Client: The target is the protein component of ribonuclease P from the Terrabacteria group. The site mixes hydrophobic side chains with lysines, arginines and polar amides. How does a binder cover the greasy parts while accommodating so much positive charge?

The target sequence is: MKKIHIVKENREFNRLIQNMKPVKYKNFIAYIEKGTSPVYQFGFSVGKKVGNAVVRNRVKRQLKSILDENDYQNNFKCIIIVRKGILNQSFQEMREDLNRLIEKLDITKGINQ

The starting design, a 68-residue minibinder, is: QEESAEERLERAMIEAFFALINGDPDPEVRKARAQLSPKNLRKFKRFMARQAKLLGKKEAKAVDKAFQ

The two are predicted to dock like this:
Amino acid sequence: MKKIHIVKENREFNRLIQNMKPVKYKNFIAYIEKGTSPVYQFGFSVGKKVGNAVVRNRVKRQLKSILDENDYQNNFKCIIIVRKGILNQSFQEMREDLNRLIEKLDITKGINQ
Amino acid sequence: QEESAEERLERAMIEAFFALINGDPDPEVRKARAQLSPKNLRKFKRFMARQAKLLGKKEAKAVDKAFQ
Repeated sequence: MKKIHIVKENREFNRLIQNMKPVKYKNFIAYIEKGTSPVYQFGFSVGKKVGNAVVRNRVKRQLKSILDENDYQNNFKCIIIVRKGILNQSFQEMREDLNRLIEKLDITKGINQ
Repeated sequence: QEESAEERLERAMIEAFFALINGDPDPEVRKARAQLSPKNLRKFKRFMARQAKLLGKKEAKAVDKAFQ
């Protein structure tokens, strides 16, 4: 799975934010561009206000684990951004909320299969 | 290594966006005023205004206050 480097993330982050509308659900905000990449790509953005490096890395691992539970269509680039309120959520709560955001984005394979 | 003016604007936008979604954009707006050219500060202000509008009333109020 390809991961966007922070410098590349800044440029693509800014481009997506300037050109797309946010899809929001609770502590999650997503910006998505469909049809511009031959494969799917995710970027996570966990700002320093969420916590120290140990906390931020734990949150990133939890979110990646949740995303990996789904099978995705190709041809999208998605940046997922978290508010600091994520620290008040259990893993189960994160999982429920992030999966609802994913449903709103309509990016999974085989939803009706 | 010295950051380009474009890289400085990009970083300022990202840092301020994170501050905004967590309810306190003012410190990052002050940093942007100190480090960005007048041209890039205008771009930064438009970016923040647009994001605040799309994110909601609370964010819009915080951005208005930060640019007072």

Consultant: We can compare each mutant with the parent sequence, meaning the best design up to that point. All the structures and effects on binding come from computation, not experiment.

Client: Binder Leu55, in helix 3, makes a backbone hydrogen bond with target Lys24. What does Leu55→Lys do?

Consultant: It is predicted to diminish binding. The new lysine sits near target Lys24, so repulsion is a likely cause. Helix 3 also loses hydrogen bonds to target Ile17 and Tyr31, and its packing against Pro22.

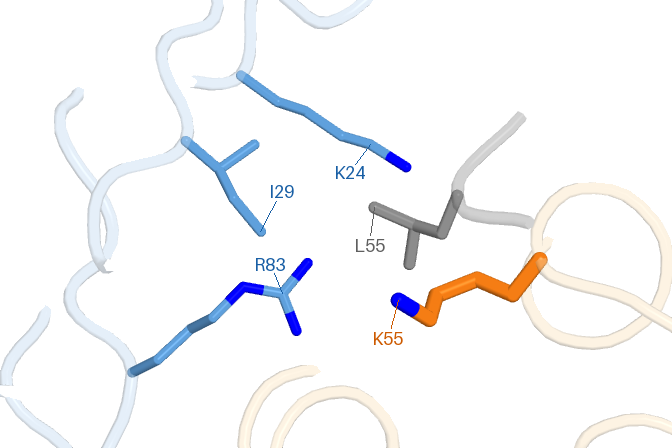
Leu55→Lys near target Lys24, Ile29 and Arg83, with the old side chain gray, the new one orange and target residues blue. Throughout, dashed lines are the polar contacts of just the one model drawn; the text goes by what most predictions agree on, which may be fewer bonds.

Client: In binder helix 1, Met13 rests against target Asn14, while Ile21 meets target Ile29 and forms a backbone hydrogen bond with Arg83. How about Met13→Lys/Ile21→Ala?

Consultant: That mutant underperforms in silico. The lysine still reaches target Asn14, but the alanine only grazes Ile29 and Arg83, and the hydrogen bond disappears. Alanine is probably too small, though the two mutations cannot be judged separately.

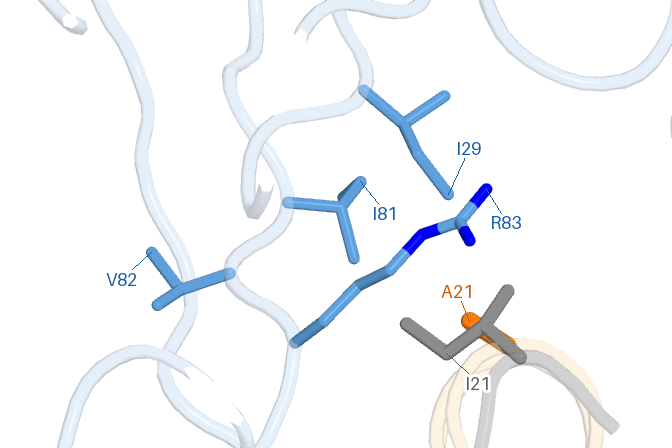
Ile21→Ala beside target Ile29, Ile81 and Arg83.

Client: Binder Phe17, also in helix 1, lies against target Phe13, Ile17, Tyr31 and Ile81. What about Phe17→Trp/Leu55→Glu, which also replaces the leucine by target Lys24?

Consultant: Predicted binding diminishes. The glutamate forms salt bridges with target Lys24 and Arg83, but the tryptophan lacks the Phe13 contact, and binder Leu54 leaves target Pro22. Either mutation could be responsible; new salt bridges do not guarantee a gain.

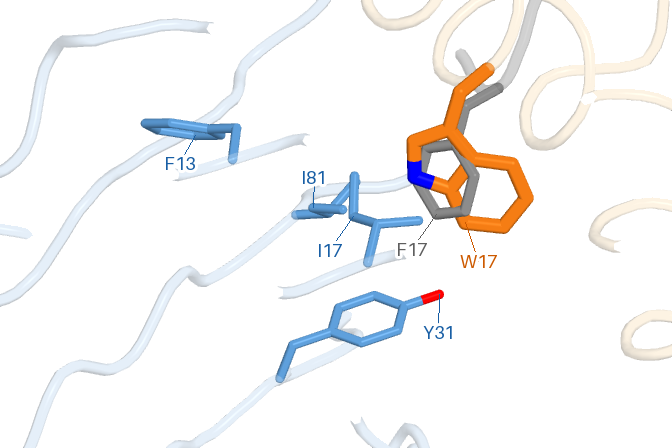
Phe17→Trp among target Phe13, Ile17, Tyr31 and Ile81.

Client: Binder Glu59, in helix 4, has a salt bridge to target Arg83. What happens with Glu59→Arg?

Consultant: The mutant underperforms in silico. An attractive pair becomes two neighboring positive charges, which probably explains it. Binder Leu55 also loses its hydrogen bond to target Lys24.

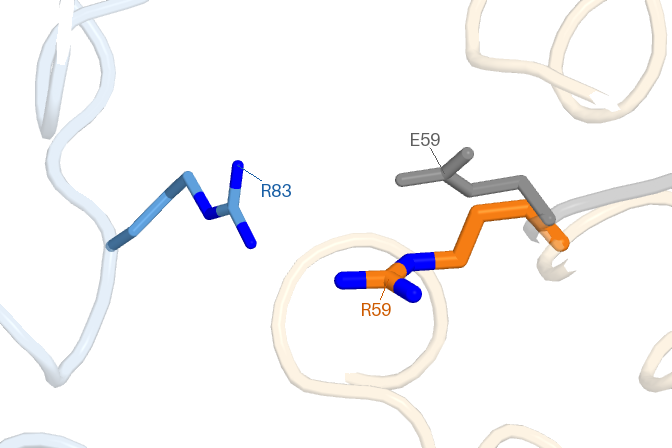
Glu59→Arg next to target Arg83.

Client: And Glu10→Gln? That glutamate in binder helix 1 leans on target Arg11 and pairs with its charge.

Consultant: Predicted binding is about the same, so the parent sequence stays. The glutamine gives up target Arg11 for packing and hydrogen bonds with Asn14, plausibly an even trade.

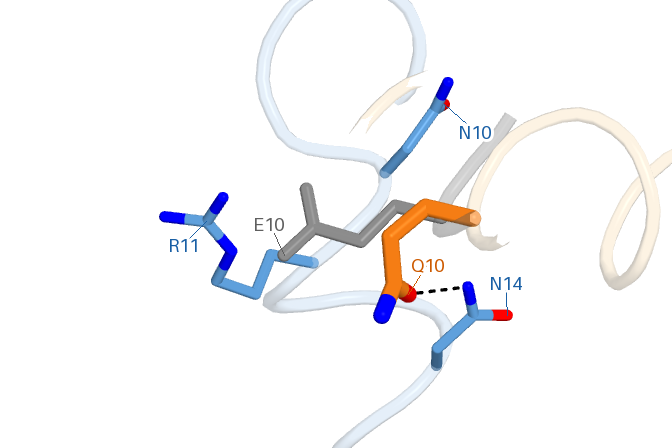
Glu10→Gln with target Asn10, Arg11 and Asn14.

Client: Binder Ala19, in helix 1, only brushes target Lys49. What comes of Ala19→Leu?

Consultant: There is little change in silico, and it is not kept. The leucine does reach target Lys49, but binder Ile14 loses touch with target Phe13, so gains and losses may cancel.

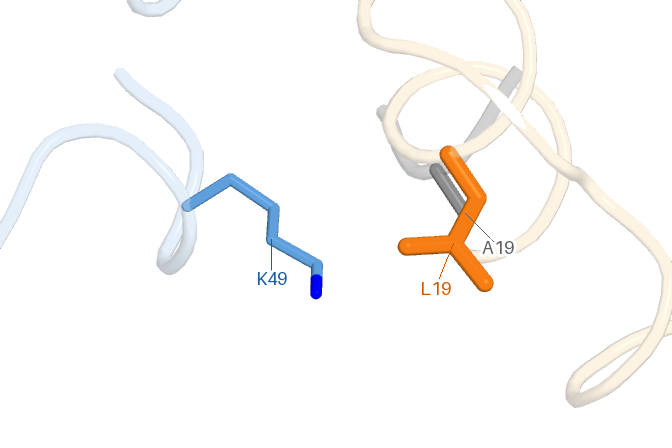
Ala19→Leu beside target Lys49.

Client: Binder Ile14, in the same helix, sits against target Asn10, Phe13 and Asn14. How does Ile14→Leu fare?

Consultant: It is predicted to boost binding, and it enters the parent sequence. Leucine touches the same residues, so the contacts do not explain the gain. It generally suits helices better than beta-branched isoleucine, which may contribute.

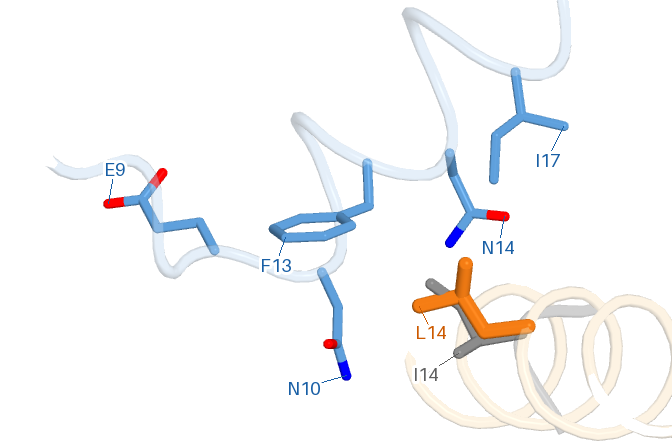
Ile14→Leu against target Asn10, Phe13 and Asn14.

Client: What about Ile21→Tyr, where the binder meets target Ile29 and hydrogen-bonds to Arg83?

Consultant: It underperforms the new parent sequence in silico. Yet the tyrosine contacts target Ile29, Ile81, Val82 and Arg83, and hydrogen-bonds to the backbone of Phe28 and Ile29. Binder Asn22 loses its packing against target Lys84, suggesting that the bulky ring disturbs the neighboring fit.

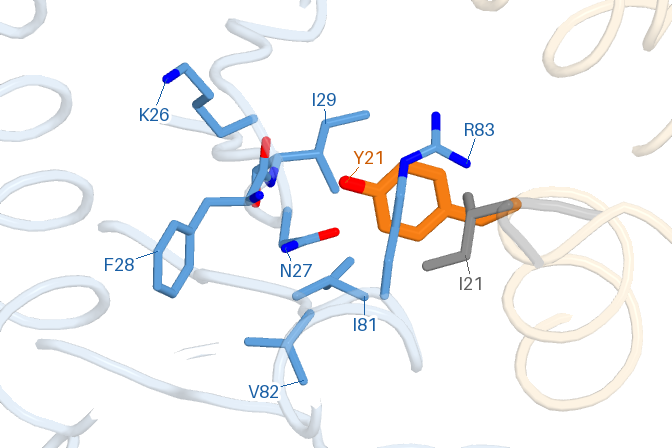
Ile21→Tyr near target Phe28, Ile29, Ile81, Val82 and Arg83.

Client: Binder Asn22, in helix 1, touches target Lys49, Arg83 and Lys84, hydrogen-bonding to the Lys84 backbone. What does Asn22→Phe/Leu55→Met do, again changing the leucine by target Lys24?

Consultant: The pair is expected to diminish binding. The phenylalanine adds contact with target Val50, and the methionine with Pro22 and Ile29. However, the hydrogen bonds to target Lys84 and Arg83 go, as do salt bridges to Lys49 and Arg83. Extra packing apparently fails to repay those polar losses.

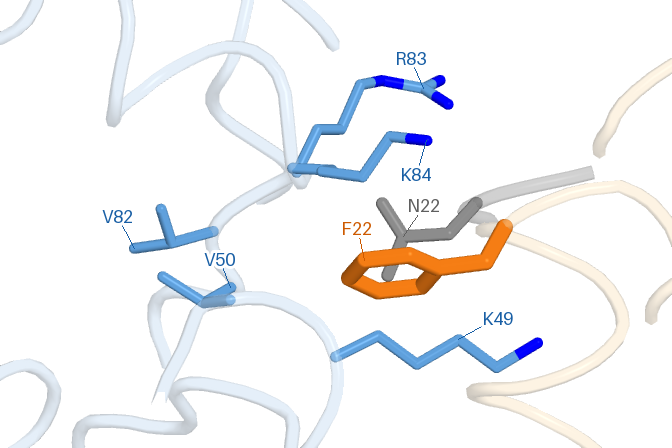
Asn22→Phe among target Lys49, Val50, Arg83 and Lys84.

Client: Binder Phe17 now contacts target Ile17, Tyr31 and Ile81, and Asp24, in a binder loop, forms a salt bridge with target Lys49. What of Phe17→Thr/Asp24→Tyr?

Consultant: In silico, it underperforms. The threonine reaches only target Ile17, and the tyrosine finds no lasting partner. Reduced hydrophobic coverage and the missing salt bridge are both plausible causes.

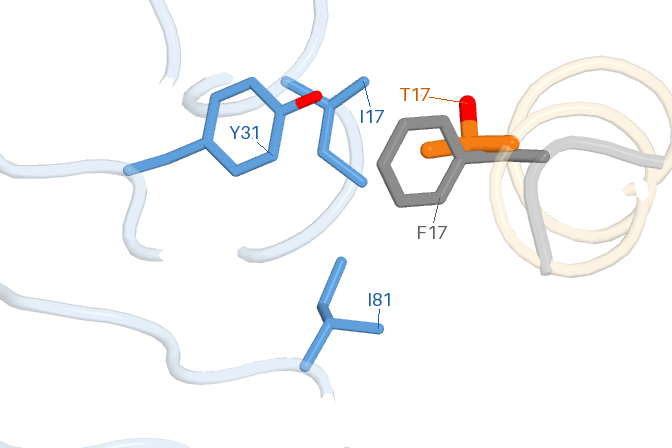
Phe17→Thr facing target Ile17, Tyr31 and Ile81.

Client: Binder Phe18, in helix 1, rests on target Ser45 and Ile81, and binder Ile21 still meets target Ile29 and Arg83. How about Phe18→Leu/Ile21→Val?

Consultant: This mutant outperforms in silico, and both mutations carry forward. The leucine adds target Gly47, while the valine adds packing against Ile81 and Arg83 and retains the backbone hydrogen bond. Smaller hydrophobic side chains may let helix 1 settle closer, although helix 3 loses hydrogen bonds to target Ile17 and Tyr31. Neither mutation can take sole credit.

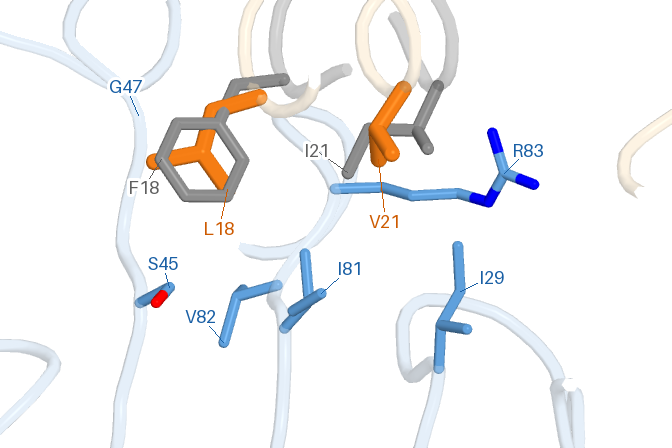
Phe18→Leu/Ile21→Val with target Ile29, Ser45, Gly47, Ile81 and Arg83.

Client: What does Phe17→Tyr do to the binder ring lying on target Ile17, Tyr31 and Ile81?

Consultant: Predicted binding holds level, and phenylalanine stays. Tyrosine preserves those contacts and hydrogen-bonds to target Tyr31, but binder Val21 loses packing against target Ile81 and Arg83, perhaps offsetting the new bond.

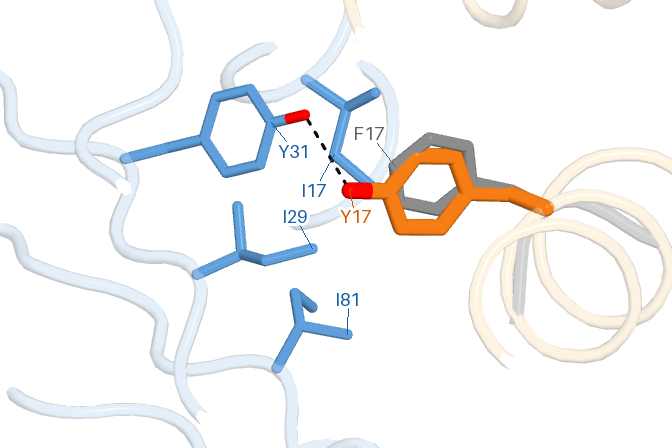
Phe17→Tyr near target Ile17, Tyr31 and Ile81.

Client: In this parent sequence, binder Glu59 scarcely reaches target Arg83. And Glu59→Thr?

Consultant: It performs much the same in silico and is not adopted. Threonine makes no persistent target contact. Giving up a marginal attraction seems harmless, unlike placing a positive charge there.

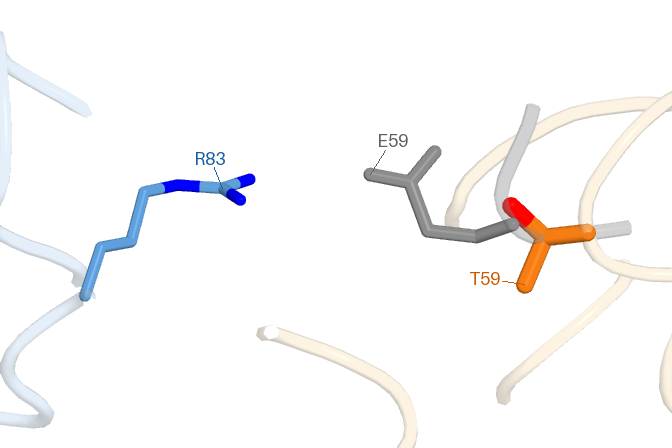
Glu59→Thr near target Arg83.

Client: Binder Arg50, in helix 3, now just skims target Gln18. What follows from Arg50→Gln?

Consultant: No real change is predicted, so arginine remains. The glutamine has no steady partner on the target, and there was probably little to lose.

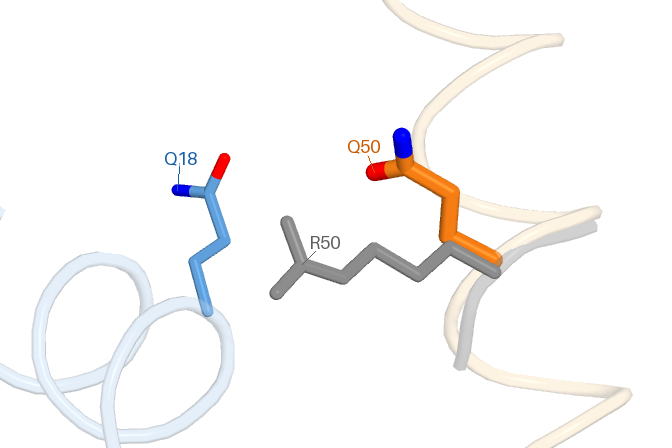
Arg50→Gln near target Gln18.

Client: Binder Lys31, in helix 2, lies near another positive charge, target Lys48. How does Lys31→Arg do?

Consultant: It roughly ties in silico and is left out. Arginine retains the charge and makes no stable target contact, suggesting that the choice between them matters little.

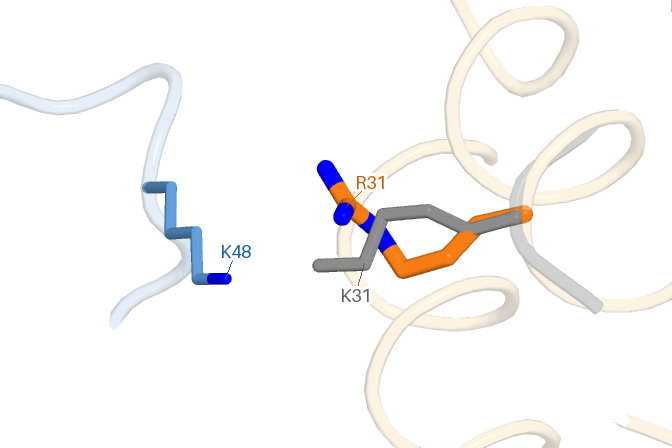
Lys31→Arg near target Lys48.

Client: Binder Asp24 touches and charge-pairs with target Lys49, while Phe47, in binder helix 3, covers target Ile17 and Gln18. What about Asp24→Leu/Phe47→Leu?

Consultant: That is predicted to diminish binding sharply. Binder Leu24 has no lasting target contact, and Leu47 retains only target Gln18. Losing a salt bridge and hydrophobic cover together probably outweighs the hydrogen bonds that binder Gln51 regains, but each mutation's share is unknown.

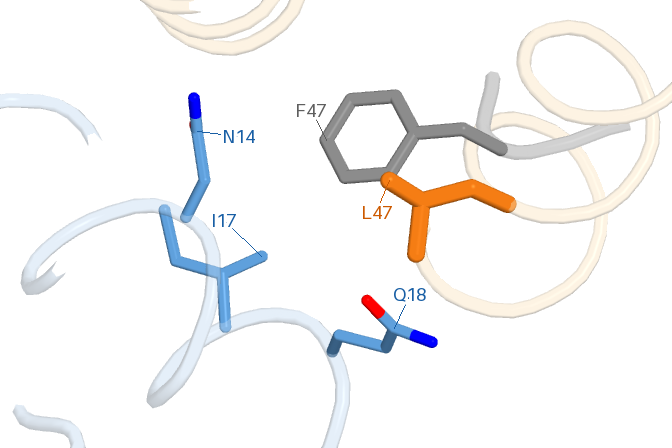
Phe47→Leu beside target Asn14, Ile17 and Gln18.

Client: Binder Glu6, early in helix 1, has a salt bridge to target Arg11. What does Glu6→Gln give?

Consultant: Essentially unchanged predicted binding, so glutamate stays. The glutamine hardly reaches target Arg11. That bridge may be dispensable because binder Glu10 pairs with the same arginine.

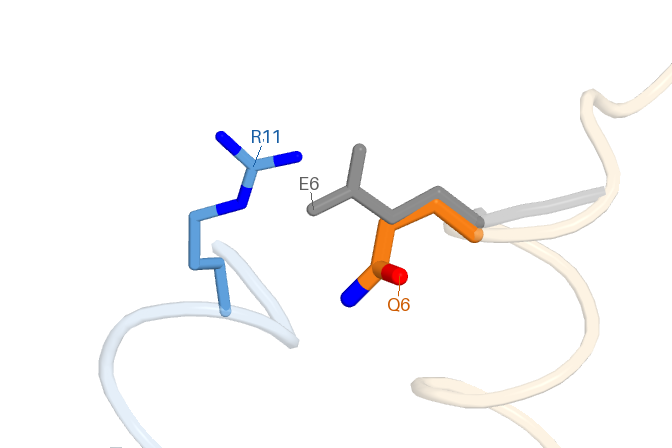
Glu6→Gln near target Arg11.

Client: Binder Glu10 now has its packing and salt bridge with target Arg11, plus a backbone hydrogen bond with Asn14. How does Glu10→Gln fare in this parent sequence?

Consultant: Here it outperforms in silico and is kept. The glutamine loses the salt bridge but adds a hydrogen bond to target Asn14, and this time stays against Arg11. That retained contact, perhaps with binder Glu6 available to balance the arginine, may explain why an earlier neutral mutation now helps.

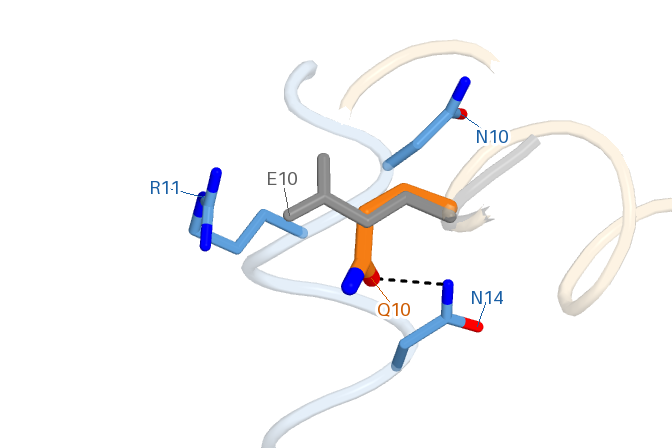
Glu10→Gln alongside target Asn10, Arg11 and Asn14.

Client: Which design comes out best overall?

Consultant: The one carrying Glu10→Gln/Ile14→Leu/Phe18→Leu/Ile21→Val. It far outperforms the starting design in silico, and its interface is predicted with confidence.

Its sequence is: QEESAEERLQRAMLEAFLALVNGDPDPEVRKARAQLSPKNLRKFKRFMARQAKLLGKKEAKAVDKAFQ

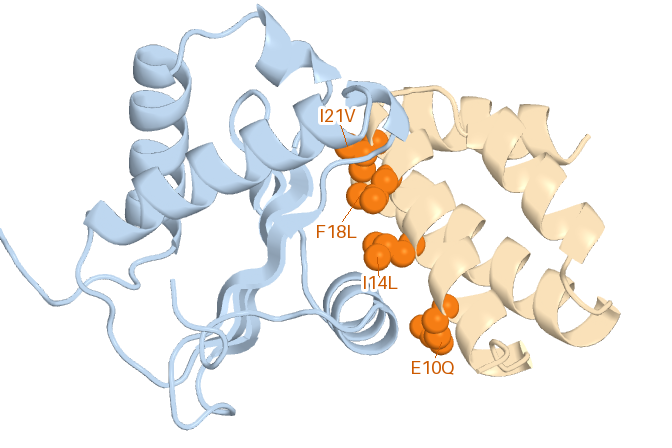
The final complex, with the target pale blue, the binder pale orange and side chains that differ from the start as orange spheres.

Client: So what does this target want from a binder?

Consultant: The predictions favor a helix 1 whose hydrophobic face is sized to fit. That means binder Leu14 against target Phe13, phenylalanine or tyrosine at binder position 17 over target Ile17, Tyr31 and Ile81, and the binder pair Leu18 and Val21 across target Ser45, Ile81 and Ile29. From helix 3, binder Phe47 adds cover for target Ile17.

Around that core, they favor polar partners: binder Gln10 for target Asn14, binder Asn22 for the backbone of target Lys84, and the binder's acidic Glu15 and Asp24 for target Lys48 and Lys49. The case for binder Asn22, Asp24 and Phe47 rests on paired mutations, and that for Glu15 on its modelled contact alone.

They disfavor positive charges at binder positions 55 and 59, near target Lys24 and Arg83, and tyrosine at binder position 21. Paired mutations also cast doubt on alanine there, and on tryptophan or threonine at binder position 17. Above all, they favor keeping the hydrophobic cover and its polar rim together, since adding contacts alone does not reliably boost predicted binding.